User: An aspartate in a loop of this target, a bacterial FHA domain-containing protein, sits among several arginines of the starting minibinder. Here are both chains.

Target: MGLIRCENGHLFSEKKYGNVCPYCNTAVNKNSNKEEDPLGKYSDTVYLNDLEVLKPVTGWIVCLEGPSKGRDYRIIAEKNFIGRAGDMEIRIIGDQTVSQRNHAIIVYDPEKNRTMLLPGDSQGLVYILDEEDNWDAVYEPRMLEAGDRIKIGQSVFIFVPLCGENDGFVFNWKENE

Starting binder: MKKIKEMSKEELERAYQALRSELRRIRDYWYEEWFRPEDKGGEKPDKEWRKSYRNKYQMIHEEKQEVLEELRKQEENQ

Here is the predicted structure of the unmutated complex.
Amino acid sequence: MGLIRCENGHLFSEKKYGNVCPYCNTAVNKNSNKEEDPLGKYSDTVYLNDLEVLKPVTGWIVCLEGPSKGRDYRIIAEKNFIGRAGDMEIRIIGDQTVSQRNHAIIVYDPEKNRTMLLPGDSQGLVYILDEEDNWDAVYEPRMLEAGDRIKIGQSVFIFVPLCGENDGFVFNWKENE
Amino acid sequence: MKKIKEMSKEELERAYQALRSELRRIRDYWYEEWFRPEDKGGEKPDKEWRKSYRNKYQMIHEEKQEVLEELRKQEENQ
């Protein structure tokens, strides 16, 4: 009987509130393997406990043109679905020509330490700027390299890797464990 | 198979969703083939298989867009 965490990351007393989060009114599905911290740690550790379930950042796309110009979008390990809907890993803001769901997918592969761009199953396509400055439609998985430009809807982004090769520098989370 | 312009709204909606499902299956196939661990066995797709799936994806996408365009025309006329 102790503190439990809802799916939105809120800590609350099960004894006082049962299994329903008082902050978001969400029922909590208890796991027997959850860590429970003693008194005093939760006031400063809410973000730390949230990090236990988060996948690490592996890079970014940064909007160069479009309604969200200047905004960065982080890429996490494994699948990153791209769309306007709130439950997308990469939620594009302000561009109504981006599909609600699954417009495109960015996947970081930790085994090969590389980032791939895949087409989605929505109305539109995703494009990569080729060496001749033409927008090349993505009909199959494409490897992303540092500095690649991609177009989703009417927005243009630049790919900036944290993980993978970048001008002689190589990083992956696998080597830092 | 009916021509797209001869299809009812309901037939077009079913065709659209079927074409989307085909694209999703190709995408899921690529995910399994590109991201499968090297030591799990099974045949890796060669260059000819990859080109075949790319062309198939493009063809299905183009058909999907034709169906979608006809759906939009029928909605505007309703």

How do they fit together?

Advisor: That aspartate is Asp121. The binder's second helix runs from it across the target's strands, while the third lies along the loops bearing Gln123 and Tyr139. Residues numbered above 78 here are the target's; the rest are the binder's. All structures and outcomes are model predictions, and experiments might disagree.

User: The first trial is Arg27Pro + Trp30Gln + Gln58Glu + Lys64Leu. Arg27 meets Ile105 and pairs with Asp121, Trp30 covers Pro119 and Tyr139 through Pro141, Gln58 touches Tyr139, and Lys64 hydrogen-bonds to Ser122's backbone. Weaker or stronger?

Advisor: Much weaker, the predictions say, with no dependable binding arrangement. Proline may disrupt the second helix, though no mutation is isolated. The starting design remains the incumbent, the best so far.

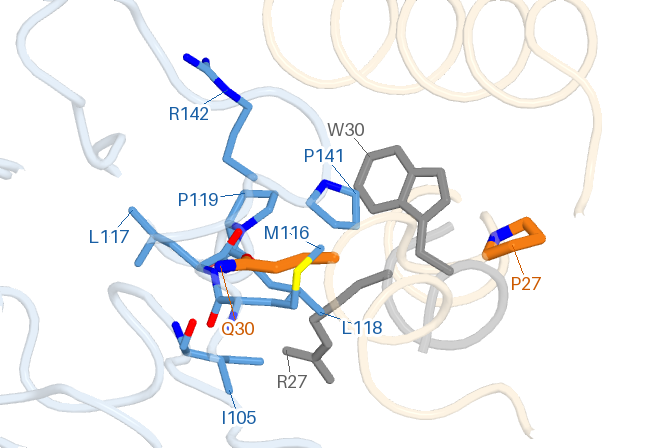
Trp30Gln and Arg27Pro laid onto the earlier pose near Ile105, Pro119 and Pro141, with old side chains gray, new ones orange and target residues blue. In every panel, a dashed line is a polar contact in that particular model; the description keeps to bonds found in a majority of the models.

User: Tyr57 lies against Pro119 and Tyr139 and hydrogen-bonds to Gly120's backbone; His61 rests on Leu125. Does Tyr57Thr + His61Gly keep, gain or lose binding?

Advisor: It is expected to lose a great deal, and cannot be placed reliably. Removing both rings probably hollows out the third helix's binding face, and glycine also loosens helices.

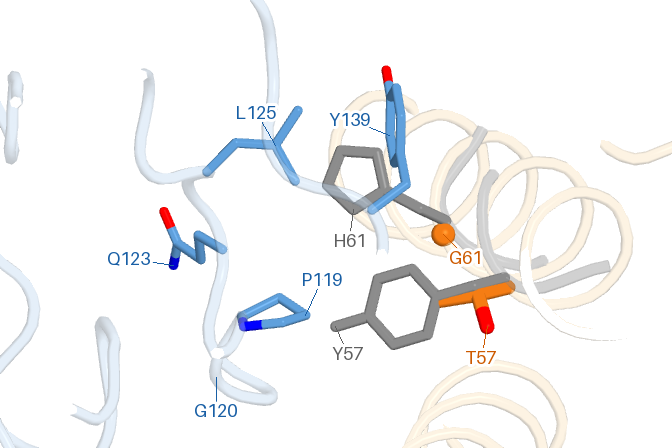
Tyr57Thr and His61Gly overlaid on the earlier pose beside Pro119, Leu125 and Tyr139.

User: Take Tyr16Thr + Phe35Tyr + Arg50Met + Gln58Glu. Tyr16 grazes Gln123, Arg50 grazes Glu140, and Gln58 touches Tyr139. Phe35 sits against Val107, Asp109, Met116 and Leu118. Is binding enhanced?

Advisor: No, predicted binding drops sharply, leaving no trustworthy pose. Tyrosine's hydroxyl may suit that largely greasy patch poorly, or Glu58 may be unwelcome near Glu140.

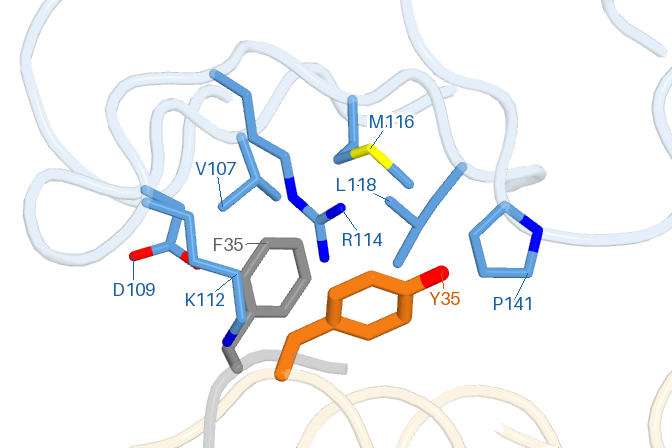
Phe35Tyr superimposed on the earlier pose among Val107, Asp109, Met116 and Leu118.

User: Arg24Glu + Phe35Tyr alters that same phenylalanine and an arginine salt-bridged to Asp121. Is it a stronger binder?

Advisor: No, it is modelled as far weaker, again without a settled position. Glu24 would plausibly repel Asp121. Tyr35 now features in both of the latest losses, but never alone, so it is only a suspect.

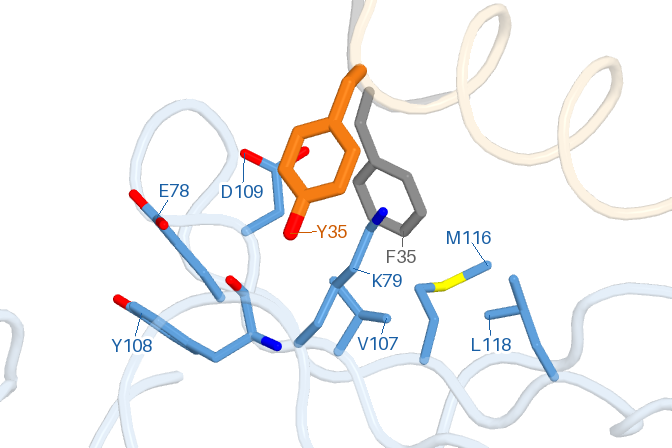
Phe35Tyr set onto the earlier pose near Lys79, Val107 and Leu118.

User: Arg27 contacts Ile105 and Asp121, while Trp34 leans on Met116 and Pro141 and makes a backbone hydrogen bond with Lys112. Would I regret ordering Arg27Ile + Trp34Glu?

Advisor: No, predicted binding improves greatly, making this the incumbent. Ile27 nestles against Gly120 and Asp121, and Glu34 forms a salt bridge with Arg114. Leu23 also reaches Asp121, and Arg54 pairs with Glu140. Asp121 may already have enough positive partners, while Arg114 gains a complementary charge, but the credit cannot be divided.

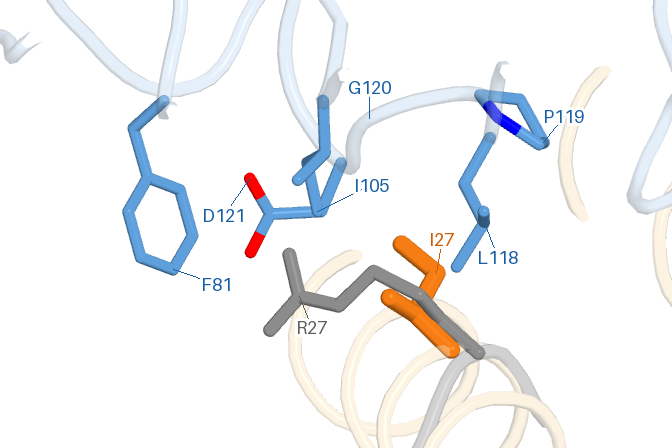
Arg27Ile with Ile105, Gly120 and Asp121.

User: Next is Lys47Glu + Lys64Met. Lys47 has no lasting target contact, and Lys64 bonds to Ser122's backbone. Stronger or weaker than the incumbent?

Advisor: Stronger, by prediction, so both mutations carry forward. Glu47 stays clear of the target, and Met64 only brushes Asp121 and Ser122. However, His61 gains hydrogen bonds to the backbone of Ser122 and Gln123, and Arg20 lies closer against Asp121. Perhaps the loop settles better against the histidine once the lysine is gone.

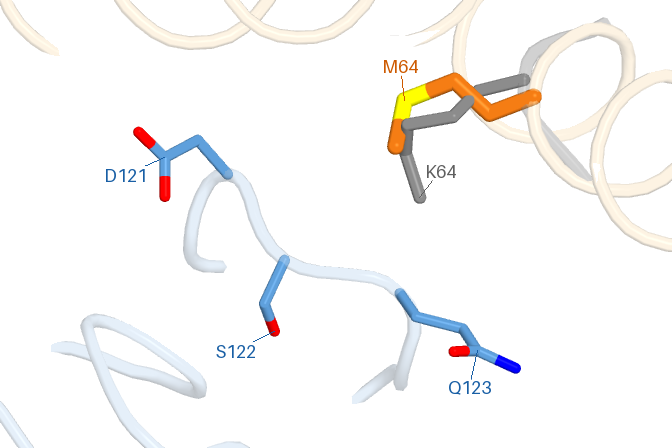
Lys64Met alongside Asp121, Ser122 and Gln123.

User: In the incumbent, Arg36 makes a backbone hydrogen bond with Lys112, and Gln65 bonds to Gln123's backbone. Is Arg36Ser + Gln65Lys expected to keep, gain or lose binding?

Advisor: Likely to keep it, and the incumbent stays. Ser36 loses contact and Lys65 merely skims Gln123. Trp30 leaves Tyr139 and Glu34 nears the like-charged Asp109, while Phe35 gains Pro110 and His61 leans on Gln123. These shifts may cancel out.

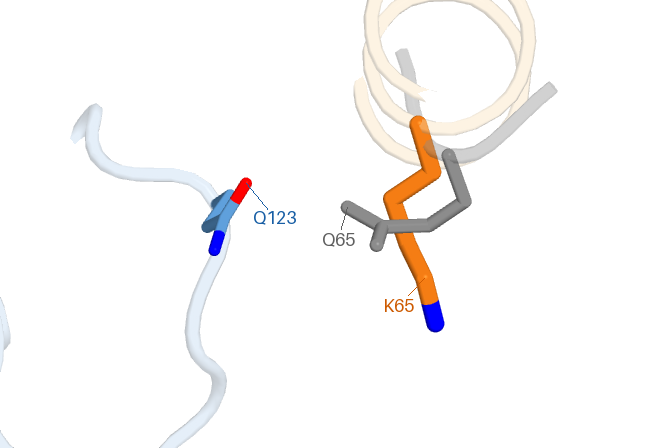
Gln65Lys next to Gln123.

User: Leu23 rests against Asp121, and Met64 lightly touches Asp121 and Ser122. Does Leu23Asp + Met64Asn enhance binding?

Advisor: No, computed binding falls steeply, and no convincing complex emerges. An acid beside Asp121 probably causes repulsion, although Asn64 could contribute.

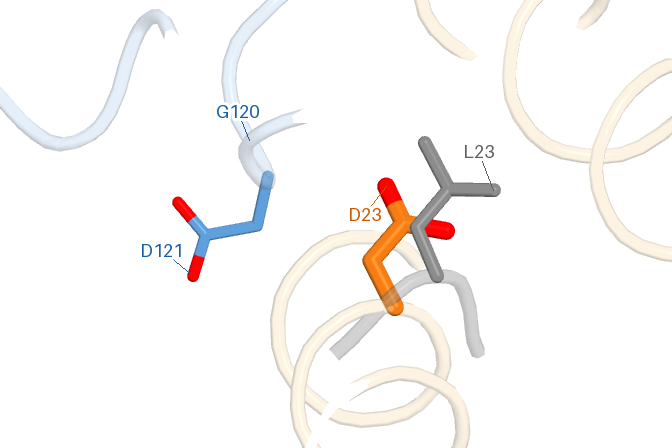
Leu23Asp by Gly120 and Asp121.

User: Consider Trp30Met + Phe35Ile + Asp39Gly + Asp46Ser. Trp30 spans Pro119 and Tyr139 through Pro141, Phe35 covers the patch around Val107 and Met116, and both aspartates lie in a loop without persistent target contacts. A stronger binder?

Advisor: Yes, it is predicted to be stronger and becomes the incumbent. Met30 retains Glu140 and Pro141, Ile35 just brushes Asp109, Lys112 and Met116, and Glu34 now lies against Met116. Gly39 and Ser46 remain out of contact. These contacts don't readily explain the gain, but the rings at 30 and 35 appear replaceable.

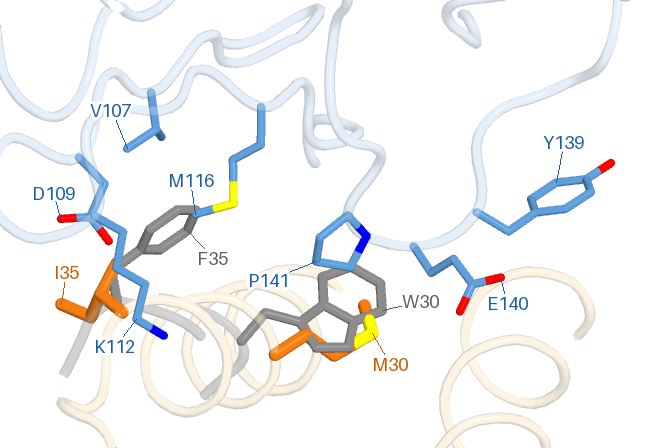
Trp30Met and Phe35Ile facing Asp109, Met116, Glu140 and Pro141.

User: Arg36 has its backbone bond with Lys112, and His61 bonds to Ser122 and Gln123 while touching Leu125. Would I regret Arg36Tyr + His61Asn?

Advisor: Probably; predicted binding gets much worse. Tyr36 loses contact, and Asn61 keeps Leu125 but neither hydrogen bond. Closer contacts of Arg24 with Asp121 and Ile35 with Asp109 do not compensate. Since the variant with Ser36 lost the Lys112 bond and held level, losing the histidine is the likelier cause.

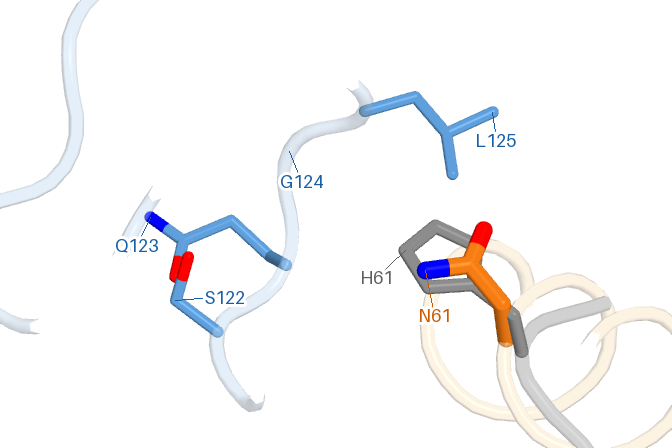
His61Asn beside Ser122, Gln123 and Leu125.

User: Arg20 holds Asp121 through a salt bridge and a hydrogen bond to its backbone, whereas Ile60 has no regular partner. Would Arg20Gln + Ile60Thr bind weaker or stronger?

Advisor: Weaker, most likely, in the model. Gln20 keeps the hydrogen bond and touches Asp121 but cannot pair charges; Thr60 makes no lasting contact. Ile27 and Ile35 gain some packing, yet Glu34 and Arg36 release Lys112, and Glu34 leaves Met116. The missing salt bridge is a plausible cause.

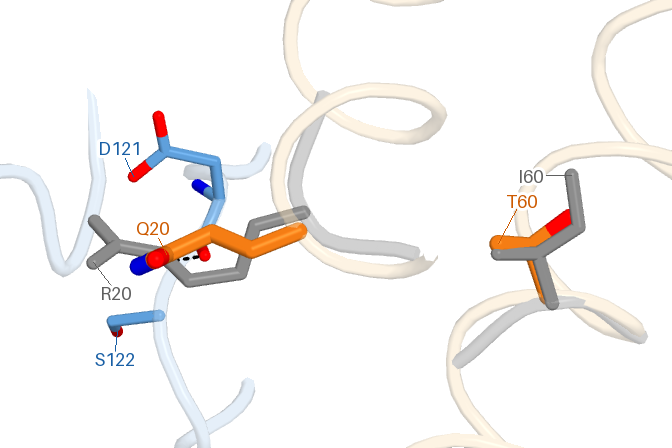
Arg20Gln and Ile60Thr shown with Asp121 and Ser122.

User: Near the binder's C-terminus, Arg72 now only grazes Gln123, and Gln74 stays off the target. Should Arg72Glu + Gln74Arg keep, gain or lose binding?

Advisor: It is predicted to keep it, without displacing the incumbent. Glu72 still grazes Gln123, Arg74 finds no partner, and Gln65 leans on Gln123. These positions seem too peripheral for charge to matter much.

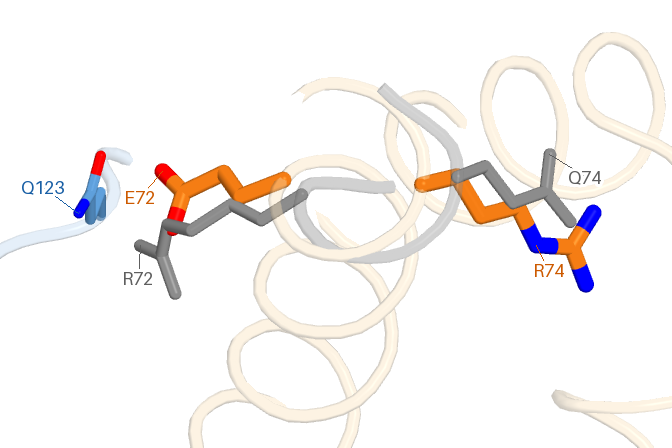
Arg72Glu and Gln74Arg shown with Gln123.

User: Ile27 sits against Gly120 and Asp121, and Arg54 against Tyr139 and Glu140. Does Ile27Gln + Arg54Phe enhance binding?

Advisor: No, it reduces predicted binding. Gln27 hydrogen-bonds to Asn102 and Pro119's backbone and touches Ile105, while Phe54 meets Glu140 and Pro141. Met30 gains Leu118 and Pro119, but Arg24 loses its salt bridge with Asp121 and Glu34 leaves Met116. The new hydrogen bonds may not repay the cost of burying a polar group, or Glu140 may miss its positive neighbour.

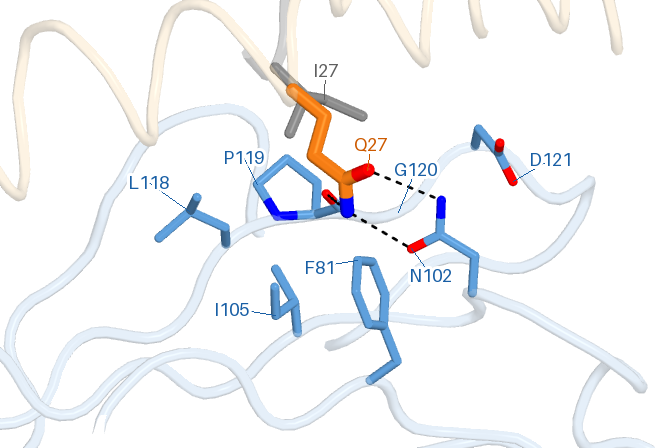
Ile27Gln amid Asn102, Ile105, Pro119 and Asp121.

User: Leu23 touches Asp121, and Arg24 forms a salt bridge with it. Is Leu23Arg + Arg24Tyr a stronger binder?

Advisor: No, it is expected to bind about as well, so the incumbent stands. Arg23 takes over the salt bridge and bonds to Ser122's backbone, while Tyr24 only skims Asp121. Ile27 shifts toward Pro119, Glu140 and Pro141, and Tyr57 loses its bond to Gly120. Apparently either position can supply the positive charge.

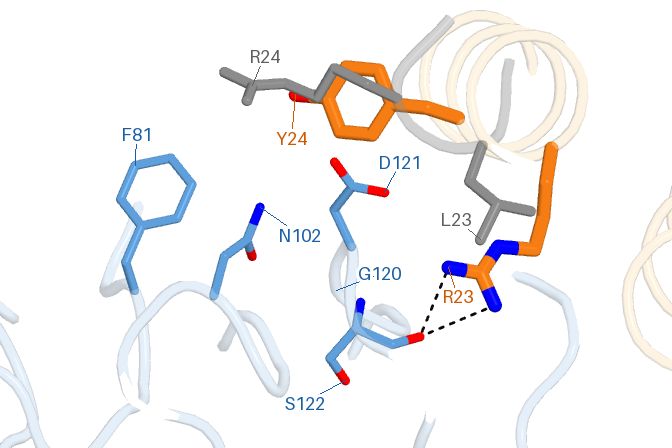
Leu23Arg and Arg24Tyr around Asp121 and Ser122.

User: Now Ile27Ala + Asp28Gln + Gln58Asn + His61Phe. Ile27 contacts Gly120 and Asp121, Asp28 brushes Lys79, Gln58 touches Tyr139, and His61 engages Ser122, Gln123 and Leu125. Would I regret ordering it?

Advisor: Probably; modelled binding is far worse, with no credible placement. Phenylalanine cannot make histidine's hydrogen bonds, and alanine offers less packing than isoleucine, though any of the mutations could be responsible.

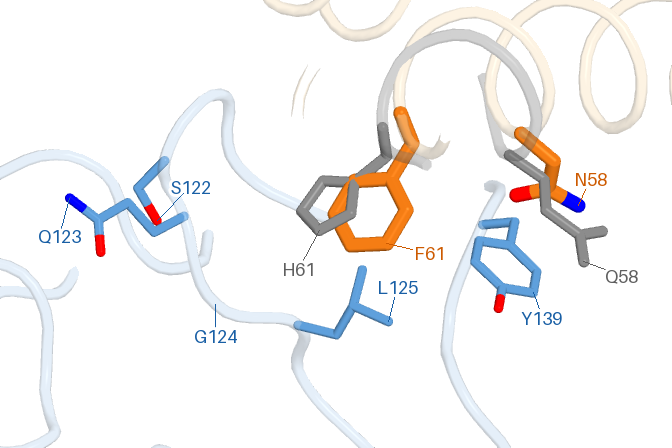
His61Phe and Gln58Asn laid over the earlier pose near Ser122, Gln123, Leu125 and Tyr139.

User: What about Arg20Tyr + Tyr57Phe + Gln58Leu + Leu68Val? Arg20 grips Asp121, Tyr57 bonds to Gly120 between Pro119 and Tyr139, Gln58 touches Tyr139, and Leu68 meets Gln123. Weaker or stronger?

Advisor: Much weaker, by prediction, and its position on the target is uncertain. Losing both Arg20's charge and Tyr57's hydroxyl probably undermines the hold on the loop, though neither is tested alone.

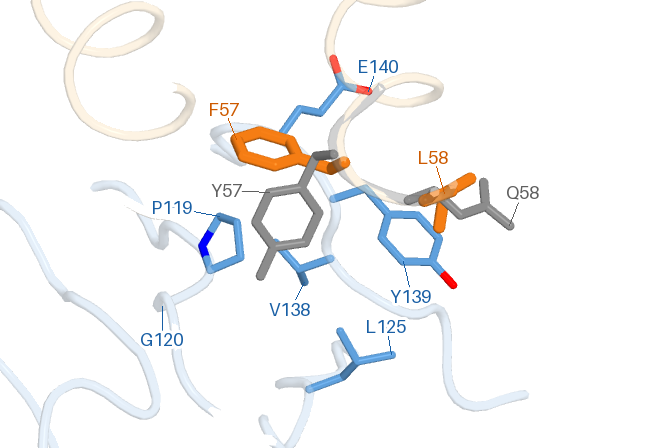
Tyr57Phe and Gln58Leu placed on the earlier pose by Pro119, Gly120 and Tyr139.

User: Which design comes out best overall?

Advisor: The one carrying Arg27Ile + Trp30Met + Trp34Glu + Phe35Ile + Asp39Gly + Asp46Ser + Lys47Glu + Lys64Met. It is predicted to bind far better than the start, with a confidently modelled interface.

Final binder: MKKIKEMSKEELERAYQALRSELRRIIDYMYEEEIRPEGKGGEKPSEEWRKSYRNKYQMIHEEMQEVLEELRKQEENQ

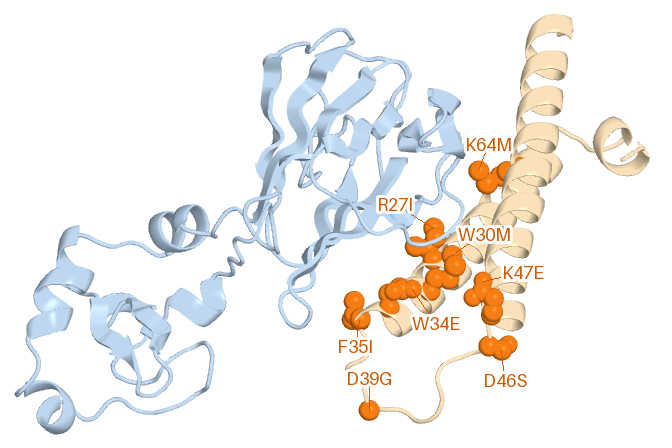
The whole final complex, with the target pale blue, the binder pale orange and side chains that differ from the start as orange spheres.

User: So what does this target want from a binder?

Advisor: The predictions favor positive charge around the target's Asp121, from the binder's Arg20 and an arginine at 24 or 23, with nonpolar Ile27 alongside. They favor His61 and Tyr57 hydrogen-bonding to the loop's backbone, and Gln58 and Arg54 against Tyr139, the arginine also reaching Glu140. Across the strands, the best design pairs Glu34 with Arg114 and keeps Tyr31 against Lys79, Val107 and Leu118. Medium-sized nonpolar side chains suffice at 30 and 35, methionine serves at 64, and 72 and 74 tolerate charge changes.

The predictions argue against acids at 23 or 24, proline at 27, tyrosine at 35, and replacing Arg20, Tyr57, Gln58 or His61. Every mutation came with others, so these preferences are inferences from combinations.